# Side-chain replacements in a nanobody against a Nitrospinota dehydratase

How can a binder grip a surface that is so comfortable in water? This mostly helical site on a putative pterin-4-alpha-carbinolamine dehydratase from Nitrospinota mixes glutamate, glutamine and lysine with nonpolar patches of methionine, proline and leucine. Covering those patches means also accommodating the polar groups around them.

All structures and binding effects described here come from computation, and none has been measured.

Target sequence: MVQKTALSDDELQQKLQEMAPEWKVDKNEKGLPFIYRVYRAKEYLKGIDFVRQVAEEAEKENHHPDILIHYKRITVRYWTHTVSGVTMADVEMAQQIDPLFEKD

Starting nanobody: QVQLQESGGGLVQPGGSLRLSCAASGFISSNHYMSWVRQAPEKGLEWVSTILLRTGTTYYKDSVKGRFTVSRDNAKNTLYLQMNSLKPEDAAQYYCARVWINKKGGEPYEMLLRGQGTQVTVSS

Backbone model:
Amino acid sequence: MVQKTALSDDELQQKLQEMAPEWKVDKNEKGLPFIYRVYRAKEYLKGIDFVRQVAEEAEKENHHPDILIHYKRITVRYWTHTVSGVTMADVEMAQQIDPLFEKD
Amino acid sequence: QVQLQESGGGLVQPGGSLRLSCAASGFISSNHYMSWVRQAPEKGLEWVSTILLRTGTTYYKDSVKGRFTVSRDNAKNTLYLQMNSLKPEDAAQYYCARVWINKKGGEPYEMLLRGQGTQVTVSS
């Protein structure tokens, strides 16, 4: 069993640039890091379809994001609660769900 | 669970063609990246090509561009590598793999799963 390990700030930036370059890092109100991407759907219901697909992937992997829906703007946030930080599991989920969004 | 099985290797002359197949048994999600990698004797693993199953987006190592074509048939859970204009340096054991990639070039960052491989031999 591979233990989940929080990435350092430098490791995280490198991995995001390599694996999920459209995702960004921020910190929540407790100062804990998370990664996120904002997806802007052209049609409201296509944005909801995307959310459904993200939820299905999260269930398959048993690793769930926060999903915020503001009309056609979908924000997906990932971090790993058990280590209070961002792990490779979060970066991998980012790469896995990006293709679900059809920009055009 | 998920298993990958490569086939279609064999002996071919320089300039010849060969088509490799990779059959997946079990669940493969269409949002996965799949790669062909190869290993020649006394060499490490070398990336050949990558495809995103959902869209068919492809990436190729420069040395194979124009000669090799990766494709998929999602209904059959099968990945293909059409190899044309084969050269002696293409001789290797070829593997298909489920991968995480470097999005700039499409080369694998990490292999999650690979098959047992199929041998391609190029000789006169």

Residues are numbered sequentially along each chain rather than by an antibody scheme. Each variant is compared with the reference, the best design up to that point.

## Isoleucine 101 to glutamine

What happens when glutamine replaces Ile101 in the binder's CDR3 loop? The modelled interface deteriorates sharply, and the starting design remains the reference. Ile101 hydrogen-bonds through its backbone to target Gln95, whereas the variant cannot be placed reliably on the target. Glutamine has the same backbone, so isoleucine's branched, nonpolar side chain may help position the loop.

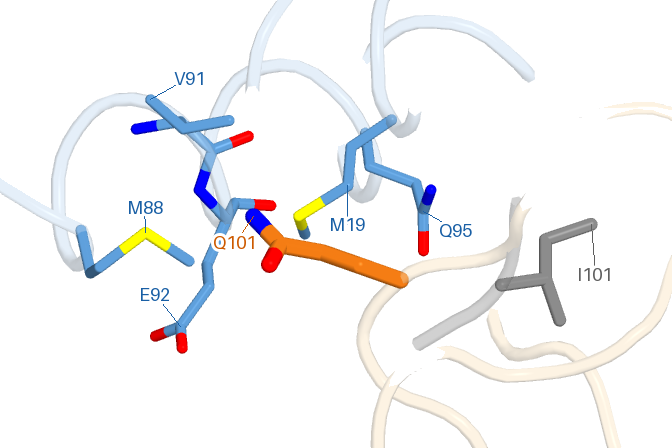
Isoleucine 101 (gray) to glutamine (orange), overlaid on the reference pose, with target Met19, Glu92 and Gln95 in blue. Each close-up shows one of several predicted models, with close polar atoms joined by dashes; the description keeps to bonds found in a majority of the models.

## Tyrosine 109 to valine

How does valine fare in place of Tyr109 in CDR3? The modelled interface improves, making this variant the reference. Tyrosine hydrogen-bonds to target Lys15 and lies against Lys15, Met19 and Met88, while valine rests against Glu18 and Met19. Binder Asn31 also loses touch with target Pro99. A compact side chain may fit beside Met19 well enough to outweigh these losses.

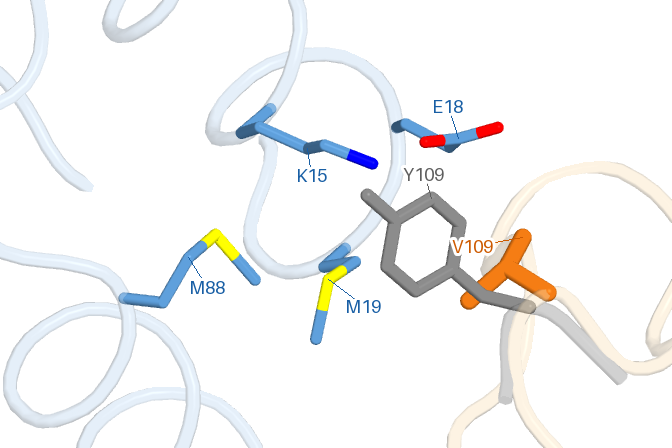
Tyrosine 109 to valine, with target Lys15, Glu18, Met19 and Met88.

## Glycine 105 to threonine

Does exchanging Gly105 in CDR3 for threonine matter? It improves the modelled interface and is carried forward. Neither residue touches the target consistently, but binder Asn31 and Tyr33 gain contact with target Pro99 and Gln95, respectively. Threonine restricts the backbone more than glycine does and may steady the loop.

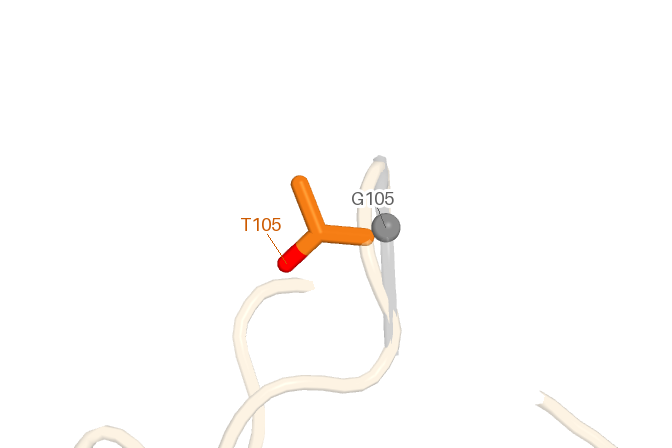
Glycine 105 to threonine, with no target residue near enough to draw.

## Threonine 55 to histidine

What does histidine do in place of Thr55 in CDR2? The modelled interface improves, and His55 joins the reference. Threonine has no lasting target contact, whereas histidine hydrogen-bonds to the backbone of target Pro99. Its longer reach probably accounts for the gain.

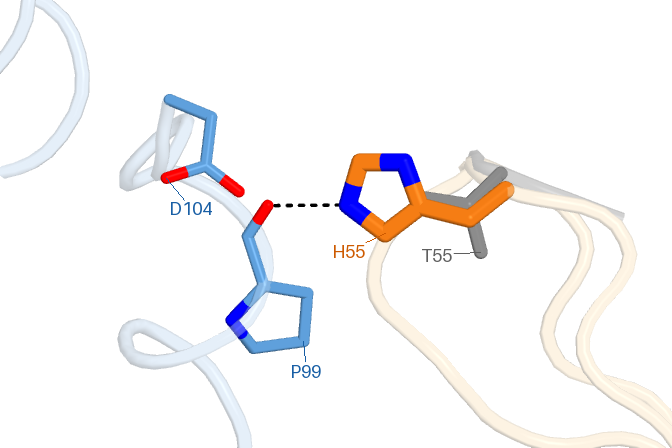
Threonine 55 to histidine, with target Pro99 and Asp104.

## Arginine 54 to leucine and asparagine 102 to serine

What if Arg54 in CDR2 becomes leucine while Asn102 in CDR3 becomes serine? The modelled interface is essentially unchanged, so the reference stands. Arginine hydrogen-bonds to target Gln53 and the Pro99 backbone and lies against Pro99 and Leu100. Leucine keeps only the nonpolar Pro99 contact, and serine touches target Glu18 as asparagine does. Arginine's hydrogen bonds may add little, unless the replacements offset each other.

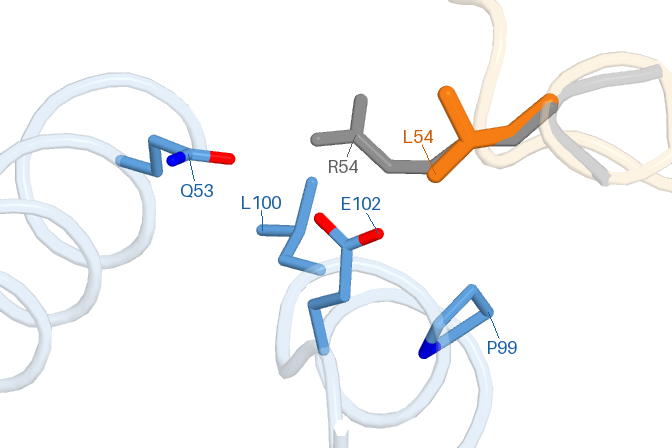
Arginine 54 to leucine, with target Gln53, Pro99, Leu100 and Glu102.

## Serine 29 to glutamate and arginine 54 to tryptophan

How does glutamate at CDR1 position 29 combine with tryptophan at CDR2 position 54? The modelled interface deteriorates greatly, and neither is kept. Ser29 only grazes target Glu57 and Lys60, while glutamate forms a salt bridge with Lys60 but brings its negative charge near Glu57. Tryptophan gives up arginine's contacts with target Gln53, Pro99 and Leu100 and leans on the target's Lys103. Repulsion, bulk or both could be responsible.

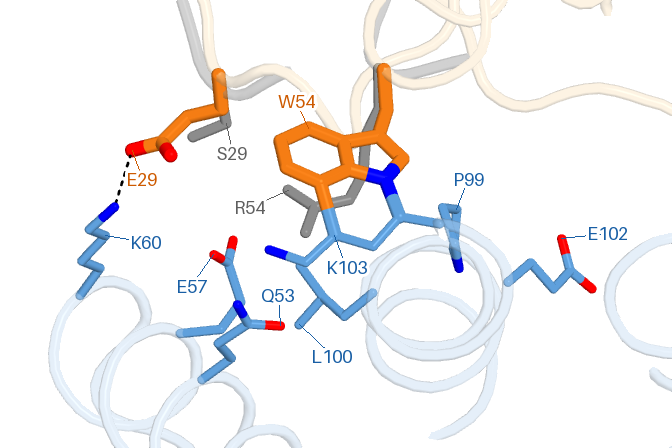
Serine 29 to glutamate and arginine 54 to tryptophan, with target Gln53, Glu57, Lys60, Pro99 and Lys103.

## Leucine 52 to glutamate

What follows when Leu52 in CDR2 becomes glutamate? The modelled interface deteriorates, so leucine stays. Both residues touch target Pro99, but its nonpolar ring probably offers a carboxylate little in return for lost water.

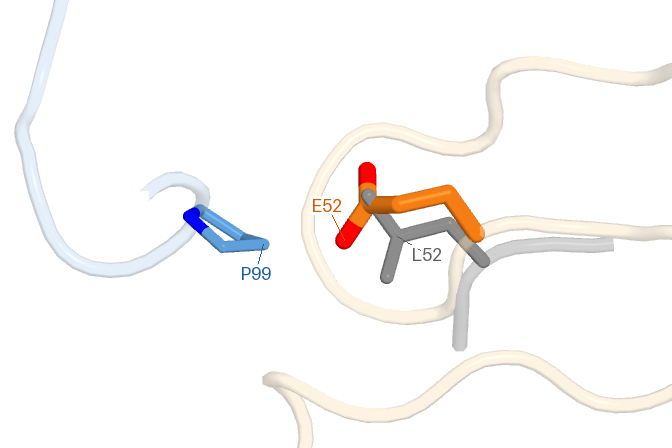
Leucine 52 to glutamate, with target Pro99.

## Glutamate 110 to asparagine

What is the effect of asparagine in place of Glu110 in CDR3? The modelled interface holds about level, and the reference keeps glutamate. Glu110 sits near the similarly charged target Glu92, which neutral asparagine only brushes. The repulsion may be weak to begin with, perhaps screened by water.

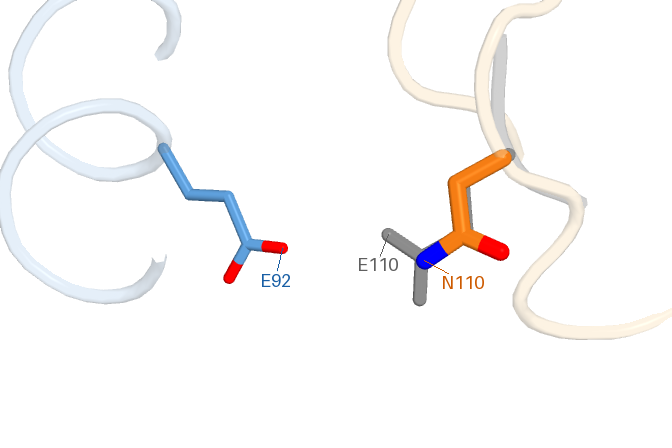
Glutamate 110 to asparagine, with target Glu92.

## Leucine 52 to tyrosine

How does tyrosine compare with Leu52 in CDR2? With tyrosine the modelled interface deteriorates, and the variant is set aside. The contact with target Pro99 persists, but binder Asn31 loses its hydrogen bond to the target's Gln96 backbone and its contacts with Pro99 and Leu100. The larger ring appears to disturb the neighbouring loop.

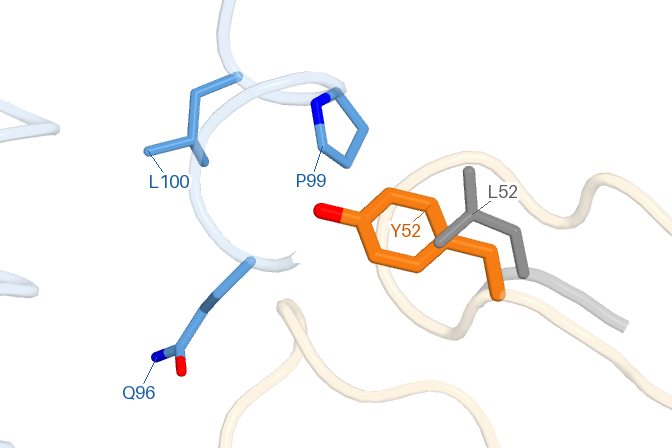
Leucine 52 to tyrosine, with target Gln96, Pro99 and Leu100.

## Lysine 103 to valine and leucine 112 to glutamate

What happens when CDR3 takes valine at 103 and glutamate at 112? The modelled interface improves, and both enter the reference. Like lysine, valine makes a backbone-to-backbone hydrogen bond with target Glu18 and sits against Met19 and Pro21. Neither residue at 112 has a steady target contact.

Elsewhere, binder Phe27 gains contact with target Lys60, Ser29 hydrogen-bonds to target Glu57, and Arg98 forms a salt bridge with target Glu61. Binder Trp100 and Val109 lose contact with target Gln96 and Glu18, respectively. The binder seems to settle differently, though neither replacement can be credited alone.

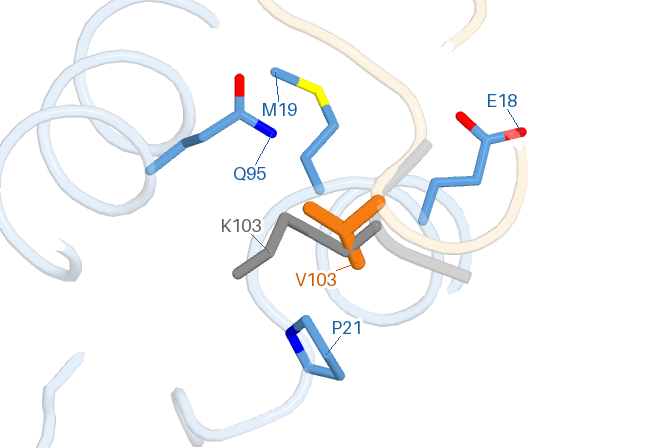
Lysine 103 to valine, with target Glu18, Met19, Pro21 and Gln95.

## Serine 29 to histidine and valine 109 to tyrosine

What comes of histidine at CDR1 position 29 together with tyrosine at CDR3 position 109? The modelled interface deteriorates, leaving the reference in place. Histidine keeps serine's hydrogen bond to target Glu57 and lies against Glu57 and Lys60. Tyrosine keeps valine's contact with target Met19 and adds a hydrogen bond to Glu18.

Binder His55 gains packing against target Pro99, but Trp100 loses its hydrogen bond to the target's Glu92 backbone and its contact with Gln95. The earlier comparison at 109 makes tyrosine a suspect, without clearing histidine.

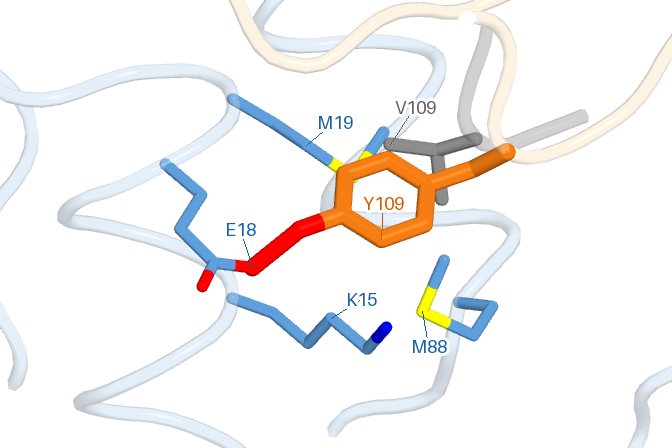
Valine 109 to tyrosine, with target Lys15, Glu18, Met19 and Met88.

## Asparagine 31 to tyrosine

How does the design respond to tyrosine in place of Asn31 in CDR1? Its modelled interface deteriorates, so asparagine remains. Asn31 hydrogen-bonds to target Glu57 and the Gln96 backbone while nestling against Pro99 and Leu100. Tyrosine holds no steady contact, probably because it is too large for that space.

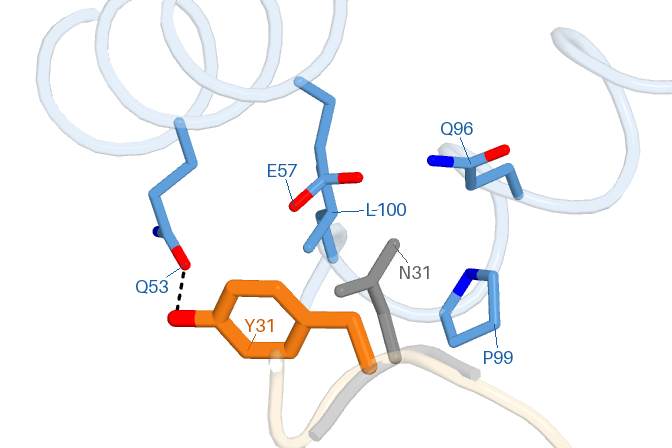
Asparagine 31 to tyrosine, with target Glu57, Gln96, Pro99 and Leu100.

## Leucine 52 to arginine and arginine 98 to lysine

What if Leu52 in CDR2 becomes arginine and Arg98 in CDR3 becomes lysine? The modelled interface deteriorates severely, and both are dropped. Arg52 still touches target Pro99, but Lys98 loses the salt bridge to target Glu61 and the hydrogen bond to Gln96. Binder Arg54 also leaves target Pro99, and Trp100 loses its bond to the target's Glu92 backbone. Charge beside the proline and lysine's shorter reach may both contribute.

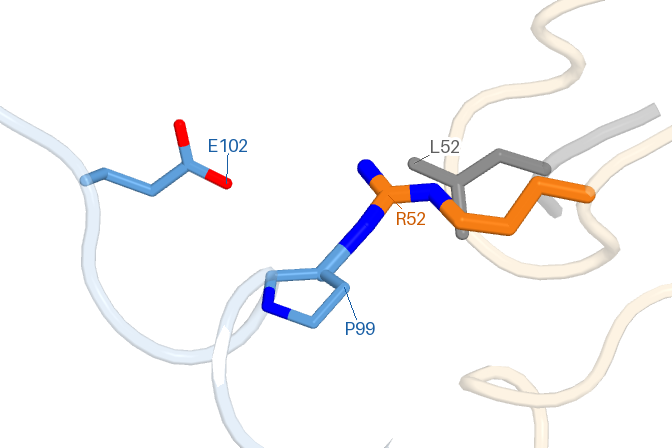
Leucine 52 to arginine, with target Pro99 and Glu102.

## Valine 103 to tyrosine

What does tyrosine bring in place of Val103 in CDR3? It brings a large deterioration of the modelled interface, so valine stays. The backbone hydrogen bond to target Glu18 and the Pro21 contact survive, but the Met19 contact disappears. Lysine and valine both reach Met19, so the rigid ring may fit poorly, although this hardly explains so large an effect.

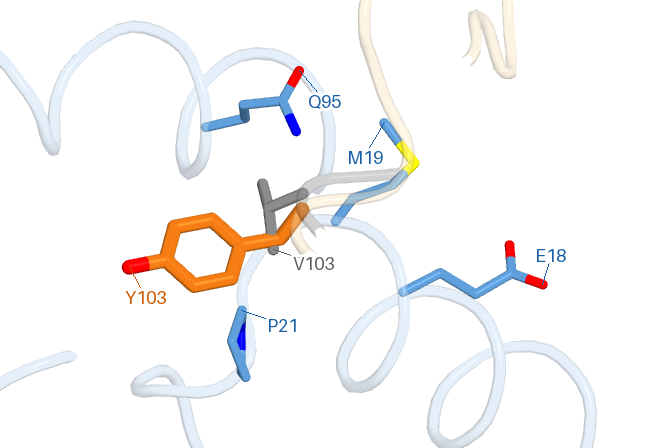
Valine 103 to tyrosine, with target Glu18, Met19, Pro21 and Gln95.

## Asparagine 31 to isoleucine

How does isoleucine fare in place of Asn31 in CDR1? The modelled interface deteriorates, and the reference is retained. Asparagine's contacts with target Glu57, Gln96, Pro99 and Leu100 vanish, with nothing stable in their place. Isoleucine is close to asparagine in size, which suggests that the hydrogen-bonding amide matters as well as compactness.

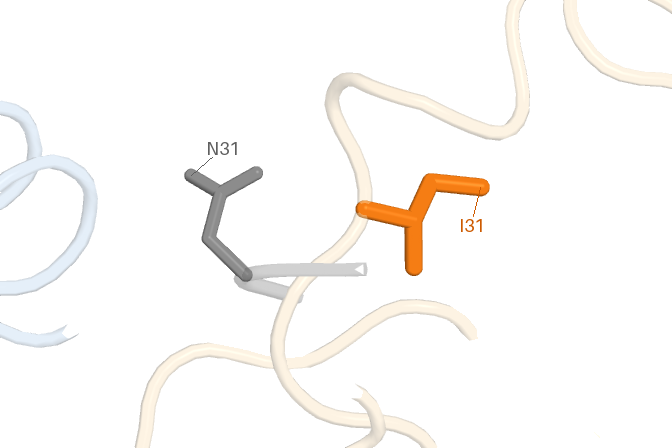
Asparagine 31 to isoleucine, with the reference overlaid on the new pose and no target residue near enough to draw.

## Tryptophan 100 to asparagine

What happens when Trp100 in CDR3 becomes asparagine? The modelled interface deteriorates, and tryptophan is kept. Tryptophan hydrogen-bonds to the target's Glu92 backbone and lies along Glu92 and Gln95. Asparagine instead touches target Met19 and Glu92 and hydrogen-bonds to Gln95, while binder Arg98 loses its bond to target Gln96. A small amide probably cannot cover the helix as the broad ring does.

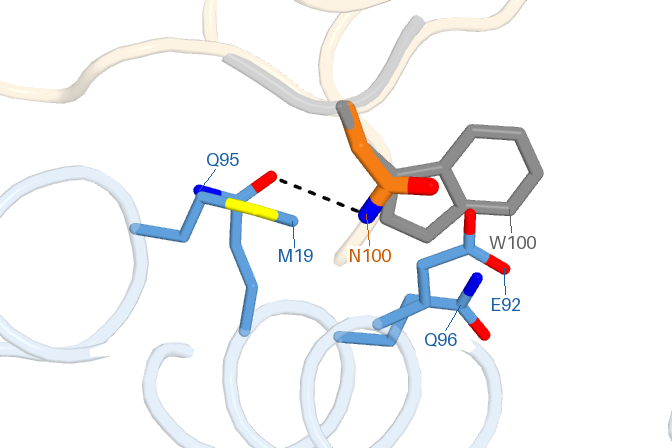
Tryptophan 100 to asparagine, with target Met19, Glu92, Gln95 and Gln96.

## Arginine 98 to phenylalanine

How does phenylalanine compare with Arg98 in CDR3? The modelled interface deteriorates, so arginine stays. Phenylalanine can supply neither the salt bridge to target Glu61 nor the hydrogen bond to Gln96, and it finds no lasting contact. Binder Phe27 and His32 also lose packing against target Lys60 and Gln96, suggesting that Arg98 helps seat CDR1.

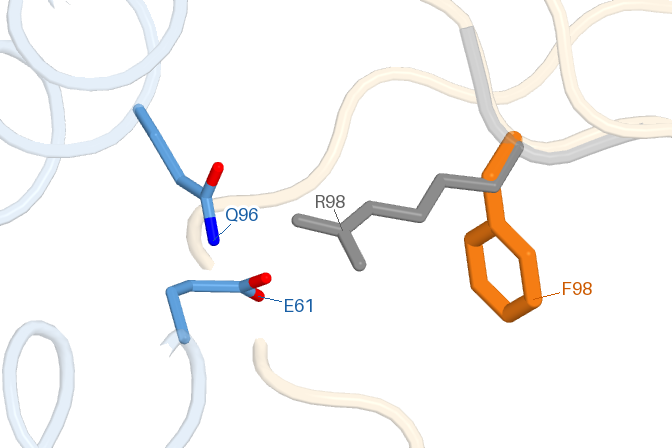
Arginine 98 to phenylalanine, with target Glu61 and Gln96.

## The best design and what this target wants

Which design ranks highest? It combines tyrosine 109 to valine, glycine 105 to threonine, threonine 55 to histidine, lysine 103 to valine and leucine 112 to glutamate. Its interface is modelled with confidence and improves greatly on that of the start.

Final sequence: QVQLQESGGGLVQPGGSLRLSCAASGFISSNHYMSWVRQAPEKGLEWVSTILLRHGTTYYKDSVKGRFTVSRDNAKNTLYLQMNSLKPEDAAQYYCARVWINVKTGEPVEMELRGQGTQVTVSS

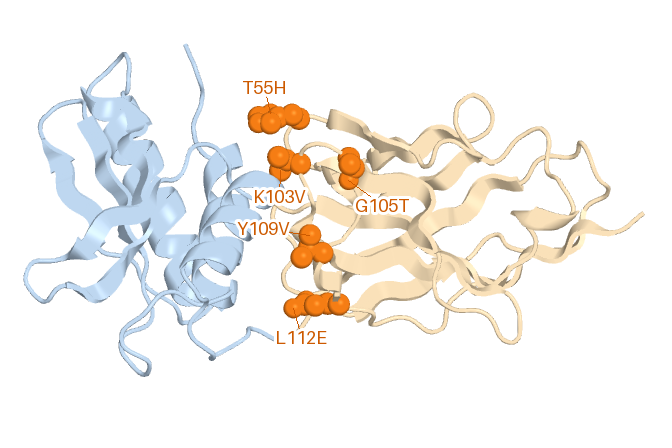
The final complex, with the target pale blue, the binder pale orange and side chains that differ from the start as orange spheres.

What do the predictions favor? Facing target Glu57, Glu61 and Gln96, they favor polar partners: a compact amide at binder position 31 and arginine at 98, accompanied by Ser29 and His32. Around target Pro99, they favor nonpolar leucine at 52 and hydrogen-bonding histidine at 55, with arginine or possibly leucine at 54. Along target Glu92 and Gln95, they favor the binder's broad Trp100 and branched Ile101. Near target Met19, the best design has small nonpolar valines at 103 and 109, and away from the contact surface threonine is preferred to glycine at 105.

The predictions argue against tyrosine at binder positions 31, 52, 103 and 109, charge at 52, glutamine at 101, a small amide at 100, and nonpolar replacements at 31 or 98. They also advise against combining glutamate at 29 with tryptophan at 54.